How does a small protein hold on to a surface where acidic side chains, exposed hydrophobic groups and bare loop backbone lie side by side? Each calls for a different kind of partner, and that is the problem posed by this site on 8-oxo-dGTP diphosphatase from Acidaminobacter.

Here is the target: MKVFGTIEPHVNYIYRPGAYGLLTREDKVGIVKSPLGLFLIGGGIESGESEEDCLIREGFEEAGCALSVGDYLETVDEFVIVKGSLEAYHKRISAYRVEIMSCGHAQLESDHQLLWMDKAEAVASMYLRGQAYLIETYL

And here is our starting minibinder, 67 residues long: QPNFDAAALSMLTLKQLQRLLRRYKRRAEQNAGKAQTEEEKEQQAEKEAMIEALERVLAEKEARENQ

Co-folded model of the target and the binder:
Amino acid sequence: MKVFGTIEPHVNYIYRPGAYGLLTREDKVGIVKSPLGLFLIGGGIESGESEEDCLIREGFEEAGCALSVGDYLETVDEFVIVKGSLEAYHKRISAYRVEIMSCGHAQLESDHQLLWMDKAEAVASMYLRGQAYLIETYL
Amino acid sequence: QPNFDAAALSMLTLKQLQRLLRRYKRRAEQNAGKAQTEEEKEQQAEKEAMIEALERVLAEKEARENQ
């Protein structure tokens, strides 16, 4: 399993398993803009939730879109200290291919926006280096 | 229009619908009476419309499964 980020020895990392989607449309990559930065659509898995269920839920919450979950691709680990925060995470990033079935549903996270970016721009701009790796490798 | 495709919601399982409904209801309750801008009021109204759509689809799915 590939590991991204630097593990700081005096930092307490909170384990965060999550499911994330690689989404394309007309040679663009689907990227979620948040106040913190640019991310793949997805997020942390909740109690009793499969990775597929998590992705379907996050599609509605972050983008107002119903997602179809396709193939599993790869799981990577990333250690990150959140900018402007004391919180540090050990993110376990399980990546899937996804497709949009429909959009226009109300988002739960109103400060998030689905964007369509060139692959090279997306790779250069992702908040998490593990997600940039996944975009570069599989798209 | 906030819900272009009720068919997409109908493809969700009972468990998926119930989880979405709980999360949208919790957020709408946290924000009740707090929207100040027209954009915030519209976003709250859209969440409330989504809750109604989820409730309708959930009720329809439960009725069919009990036949």

Every structure and binding effect that follows is a model prediction, not an experimental finding.

At the outset, the binder's second helix lies across the target's Arg57 and Phe60 and their acidic neighbours, while its third helix meets the target loop from His105 to Ser110. Each design is made from the running best and compared with it.

We begin with A8I, in the binder's first helix, where alanine only grazes the target's Ala66, Ser102 and His105. Predicted binding is essentially unchanged. Isoleucine brushes the same residues just as lightly, so the extra bulk seems to find little to grip, and we keep the starting design.

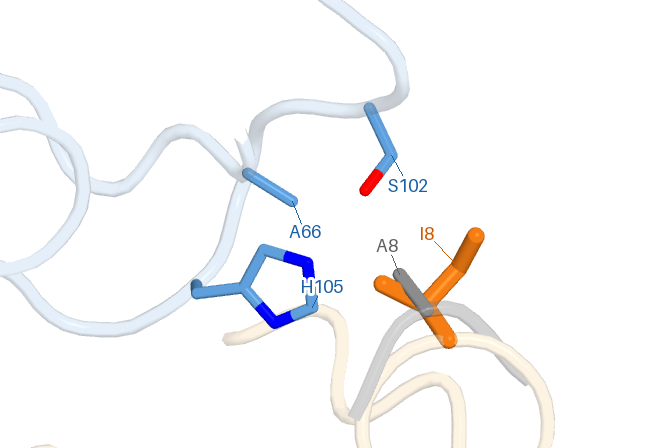
A8I beside the target's Ala66, Ser102 and His105, with the old side chain gray, the new one orange and target residues blue. Here and below, any dashes link polar atoms that lie close in one sampled model; some don't hold up in repeat predictions, and the text doesn't count them.

Next comes A8I/Q16N/K47Y. The binder's Gln16, in the second helix, hydrogen-bonds to the target's Asp53; its Lys47, in the third, rests against the target's Leu108 and hydrogen-bonds to Ser110. This design is far less likely to bind, by the model. Asparagine keeps the Asp53 bond and isoleucine reaches the target's Met101, while tyrosine lies along the loop, trading the Ser110 bond for one to the Gln107 backbone. We cannot assign the damage to any one mutation.

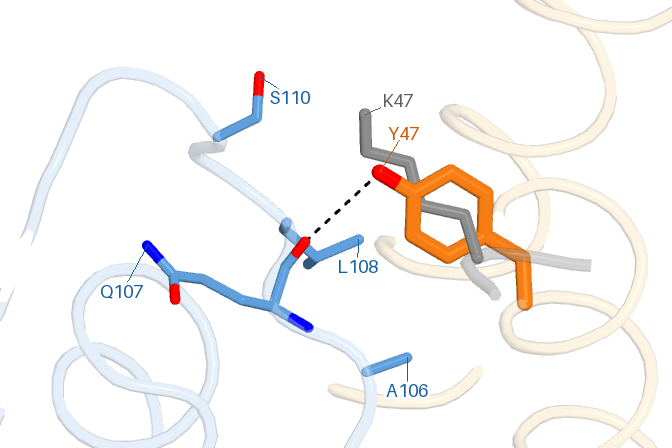
K47Y with the target's Ala106, Gln107, Leu108 and Ser110.

E46Q removes a charge from the binder's third helix, where glutamate just skims the target's Ala106. The mutation is expected neither to help nor to hurt. Glutamine makes the same glancing contact, suggesting that this charge matters little, and it is not carried forward.

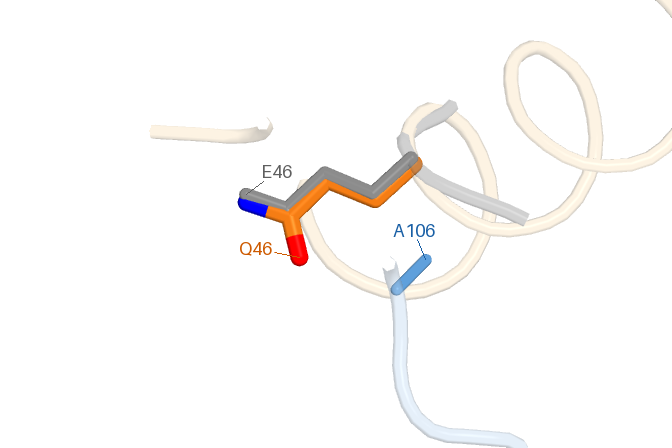
E46Q next to the target's Ala106.

With Q16F, an aromatic ring replaces the amide that hydrogen-bonds to the target's Asp53. Predicted binding is much weaker. The model can no longer place the binder reliably, so we have no new contacts to read. Plausibly, a bulky ring with no hydrogen-bond donor is a poor neighbour for a carboxylate.

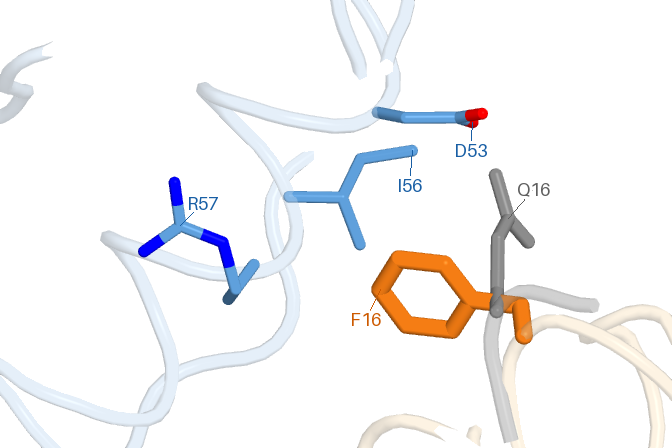
Q16F with the target's Asp53, Ile56 and Arg57.

Now consider N3E/K47F/E48K. The binder's Asn3, in its opening loop, and Glu48, in its third helix, have no lasting target contact, whereas Lys47 engages the target's Leu108 and Ser110. The combination is predicted to impair binding. Phenylalanine leans on the target's Ala106 and Leu108 but cannot bond to Ser110, and the binder's Tyr24 loses its bond to the target's Phe60 backbone. The other new residues make no stable contact, so position 47 is our suspect, though it is not isolated here.

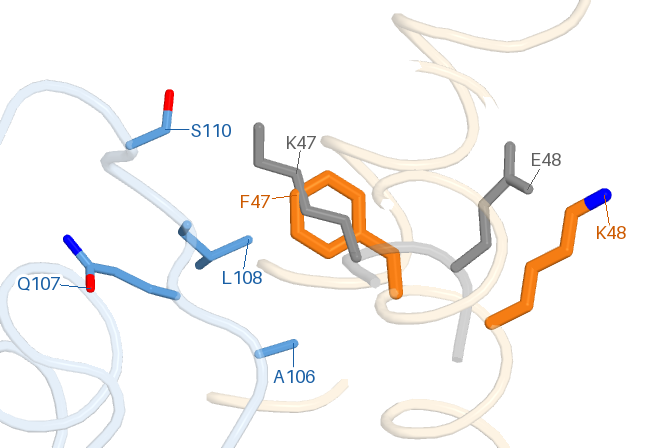
K47F and E48K, shown with the target's Ala106, Gln107, Leu108 and Ser110.

What about E48K alone, reversing the charge of that unengaged glutamate? It is predicted to improve binding, and this design becomes the running best. Lys48 finds no steady partner either, but the binder's Lys47 gains a hydrogen bond to the target's Leu108 backbone, and its Gln16 settles against the target's Asp53. A more positive binder may suit this acidic site, although no direct contact at position 48 explains the gain.

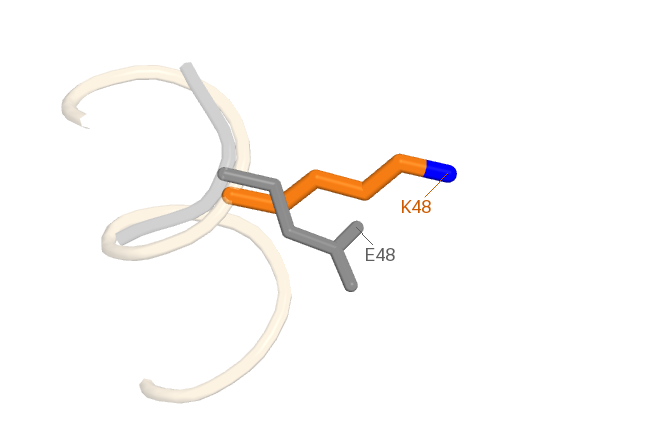
E48K, with no target residue near enough to be drawn.

With Lys48 in place, we turn to R27K in the second helix. The arginine lies against the target's Leu108, hydrogen-bonds to its backbone and forms a salt bridge with Glu109. The swap is expected to hurt. Lysine preserves the packing and the salt bridge but loses the backbone bond, so arginine's branched guanidinium group probably contributes more than charge.

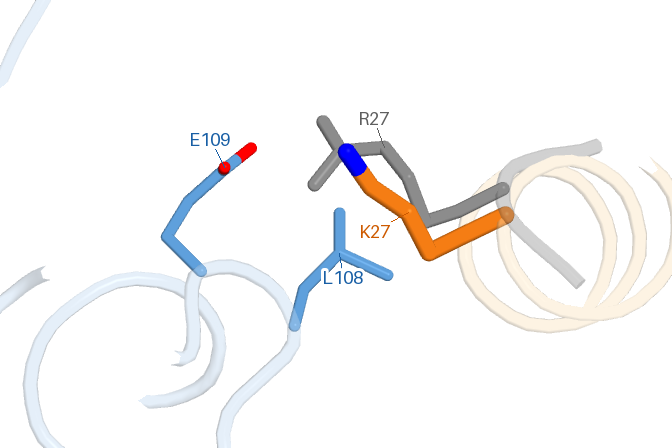
R27K beside the target's Leu108 and Glu109.

The next design is N3E/E38A/K47F. In the running best, Asn3 makes a backbone-to-backbone hydrogen bond with the target's Gly104, Glu38 in the third helix has no steady partner, and Lys47 bonds to the target's Leu108 backbone and Ser110. Predicted binding is far weaker. Those bonds all disappear, Ala38 stays unengaged, and phenylalanine offers only packing on the target's Ala106 and Leu108. The lost polar contacts are a likely cause.

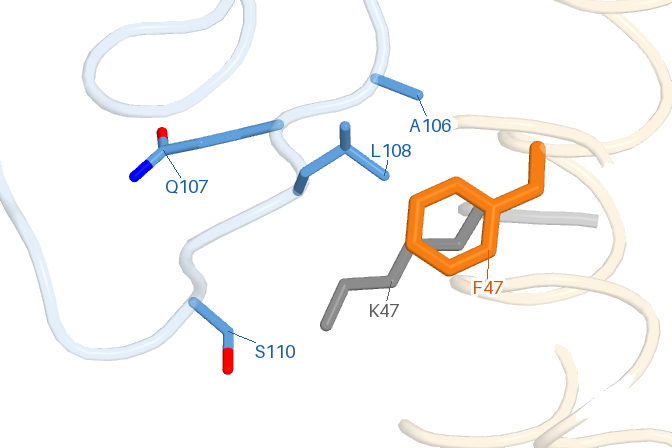
K47F against the target's Ala106, Gln107, Leu108 and Ser110.

R19V/Y24D/K47L changes Lys47 along with two residues of the second helix. The binder's Arg19 forms salt bridges with the target's Glu46 and Glu49, and its Tyr24 hydrogen-bonds to the target backbone at Phe60, Ala106 and Leu108. By the model, this design is much less likely to bind. The binder sits differently, with valine against the target's Asp53, Ile56 and Arg57, and neither Asp24 nor Leu47 holding a contact. Presumably too many anchors have gone at once.

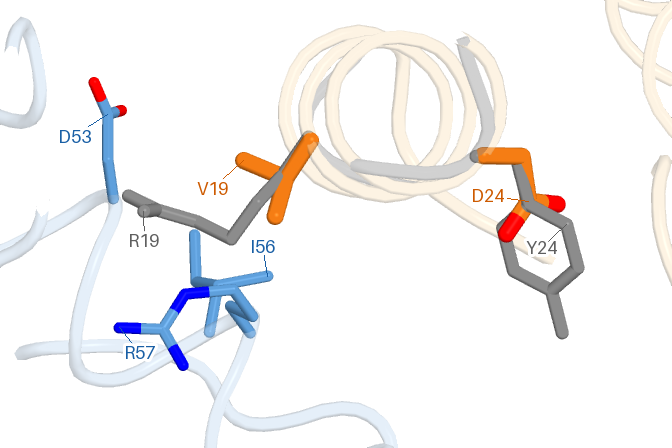
R19V and Y24D near the target's Asp53, Ile56 and Arg57, with the old binder laid onto the new pose.

Then we have K47F by itself, replacing the lysine that bonds to the target's Leu108 backbone and Ser110. It is predicted to impair binding severely. The ring rests on the target's Ala106 and Leu108, but the lysine's hydrogen bonds are gone, as is the bond from the binder's Tyr24 to the target's Phe60. With the mutation isolated, we can infer that hydrophobic packing does not make up for an amine donating to this loop.

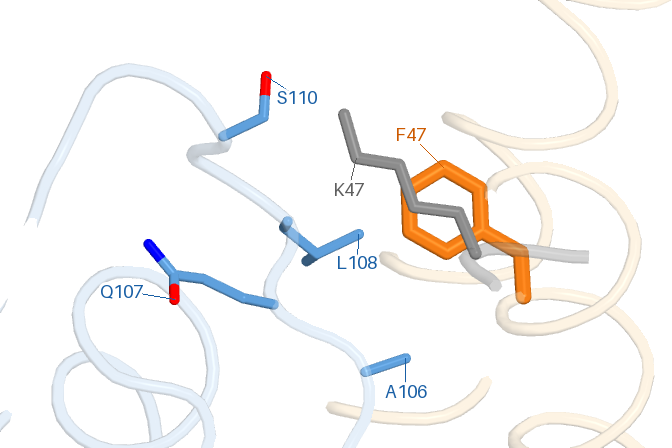
K47F alongside the target loop residues Ala106, Gln107, Leu108 and Ser110.

L20T takes us to the second helix, where leucine nestles against the target's Arg57 and Phe60. This mutation is expected to hurt a great deal. No dependable bound arrangement emerges, so we can only reason from chemistry: threonine is shorter, more polar and less comfortable in a helix, and may leave that patch poorly covered.

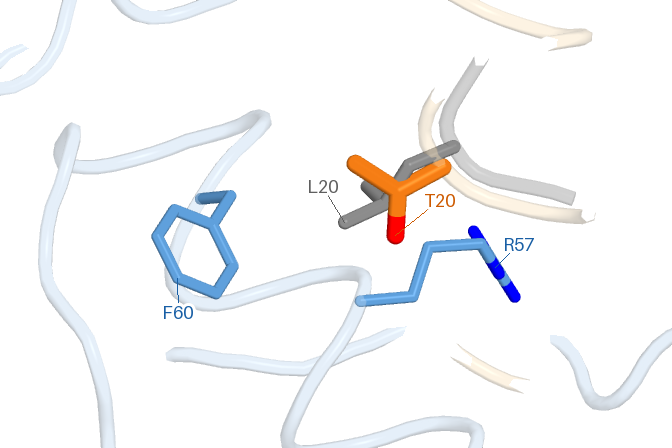
L20T with the target's Arg57 and Phe60.

K47D puts an acid in place of the lysine that reaches the target's Leu108 and Ser110. Predicted binding is much weaker. Aspartate hardly reaches the loop, only brushing the target's Ala106. It is probably too short, and its carboxylate cannot donate a hydrogen bond to a backbone carbonyl.

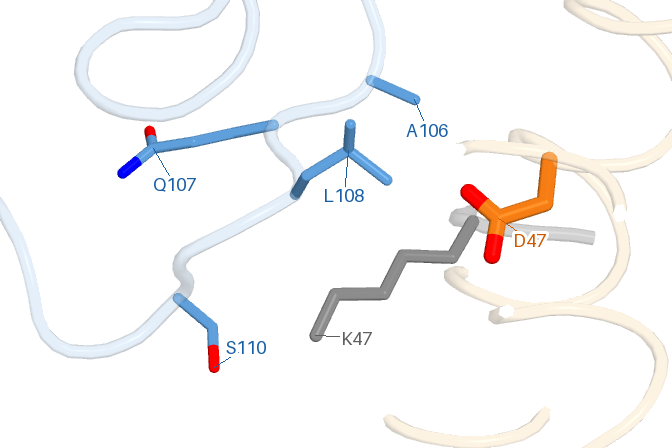
K47D with the target's Ala106, Gln107, Leu108 and Ser110.

In A8F/L20Q/R23Q, the binder's lightly engaged Ala8 changes together with Leu20, which covers the target's Arg57 and Phe60, and Arg23, which pairs with the target's Glu46 and Glu61. The design is far less likely to bind, by the model, and its placement becomes uncertain. Losing hydrophobic packing and salt bridges together could explain that, but we cannot separate the mutations.

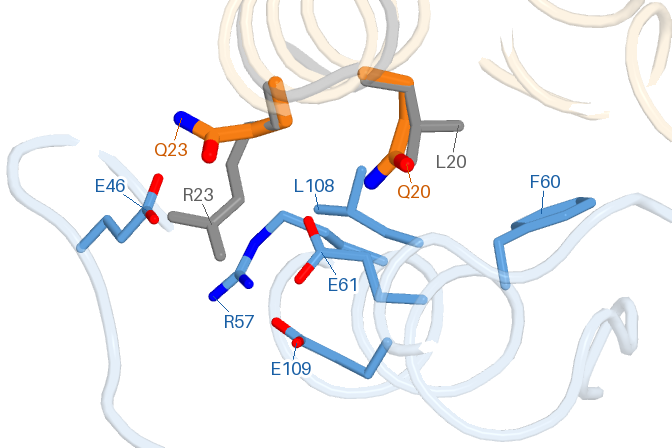
R23Q and L20Q laid onto the earlier design's pose, among target residues including Glu46, Arg57, Phe60 and Glu61.

N3D/R27K/K47L alters binder residues that all hydrogen-bond to target backbone: Asn3 at Gly104, and Arg27 and Lys47 at Leu108. Together they are predicted to impair binding. Asp3 has no steady contact, Lys27 keeps only its packing on the target's Leu108, and Leu47 skims the loop. The missing bonds probably matter, though the loss is milder than with K47F or K47D alone, and the contacts do not tell us why.

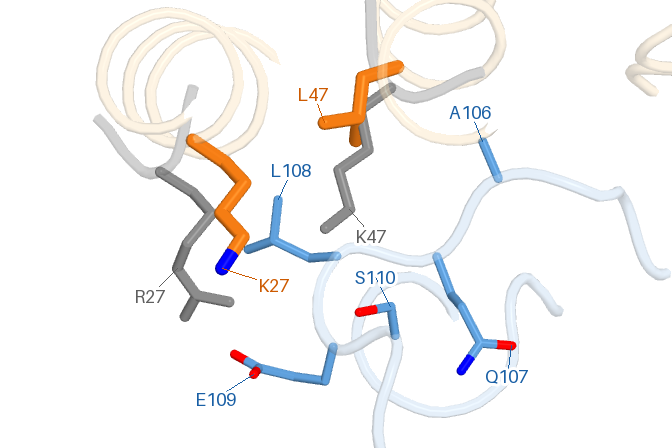
K47L and R27K along the target loop from Ala106 to Ser110.

Now take N3V/A8I/M50F. Asn3 has its backbone bond to the target's Gly104, Ala8 is scarcely engaged, and Met50, in the third helix, lies on the target's Phe60 and His105. Predicted binding is stronger, and these mutations join E48K in the running best. Phe50 keeps methionine's partners and adds the target's Ala106, Ile8 meets the target's Met101, and Val3 lets go of Gly104. The binder's Tyr24 and Glu46 also close in on Ala106. Broader nonpolar packing is a reasonable explanation, but no single mutation earns the credit, and A8I alone was neutral earlier.

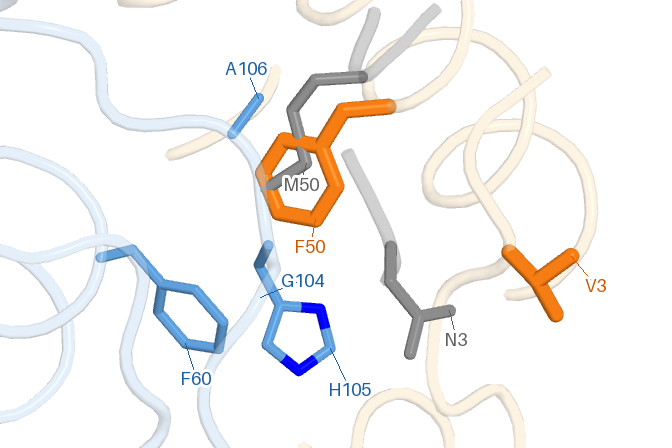
M50F and N3V with the target's Phe60, Gly104, His105 and Ala106.

On this background comes K47Y, where lysine still bonds to the target's Leu108 backbone and Ser110. The mutation is expected to hurt badly. Tyrosine keeps both the packing and the backbone bond at Leu108, yet loses Ser110. That suggests the backbone bond is not enough, and that lysine's charge, its flexibility or its reach to Ser110 also counts.

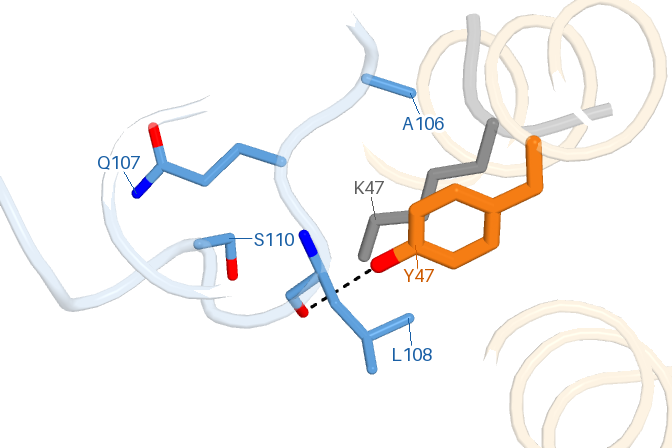
K47Y beside the target's Ala106, Gln107, Leu108 and Ser110.

R19M replaces the arginine that forms salt bridges with the target's Glu46 and Glu49, bonds to the Ser47 backbone and lies along Glu49 and Arg57. Predicted binding stays about the same, so the running best stands. Methionine retains the packing without the polar contacts, while the binder's Lys15 gains a salt bridge to the target's Asp53. Perhaps a long side chain is what matters here, or perhaps the new ion pair compensates.

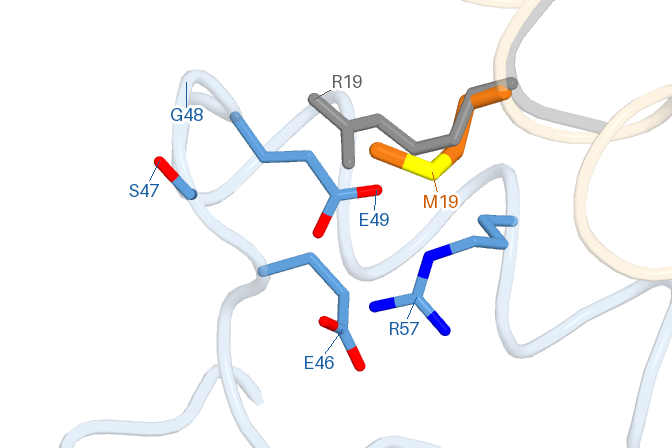
R19M with the target's Glu46, Ser47, Gly48, Glu49 and Arg57.

The best design overall is therefore N3V/A8I/E48K/M50F, with a confidently modelled interface and stronger predicted binding than the start.

Its sequence is: QPVFDAAILSMLTLKQLQRLLRRYKRRAEQNAGKAQTEEEKEQQAEKKAFIEALERVLAEKEARENQ

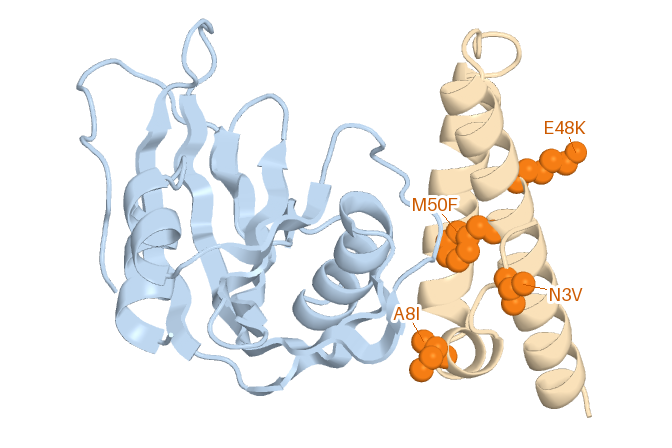
The whole final complex, with the target pale blue, the binder pale orange and side chains that differ from the start as orange spheres.

So what does this target want from a binder? The predictions favor hydrophobic cover for the target's Phe60, with leucine at binder position 20 and support from Leu9 and Leu12. They also favor Phe50, Ile8 and Val3 as a set, which extends the packing to the target's Ala106 and Met101.

Around that patch, they favor hydrogen-bond donors that reach their partners. The clearest case is the binder's Lys47, facing the target's Leu108 and Serine-bearing loop position 110, joined by arginine at binder position 27 and a polar side chain such as glutamine at 16. The binder's Tyr24 and Arg23 look important from their contacts, although neither is changed alone. Lysine is preferred to glutamate at position 48, even without direct contact, and there is room for methionine at 19 or glutamine at 46.

The predictions advise against an aromatic or acidic residue at binder position 47, a bulky ring at 16, a small polar residue at 20, and treating lysine as interchangeable with arginine at 27.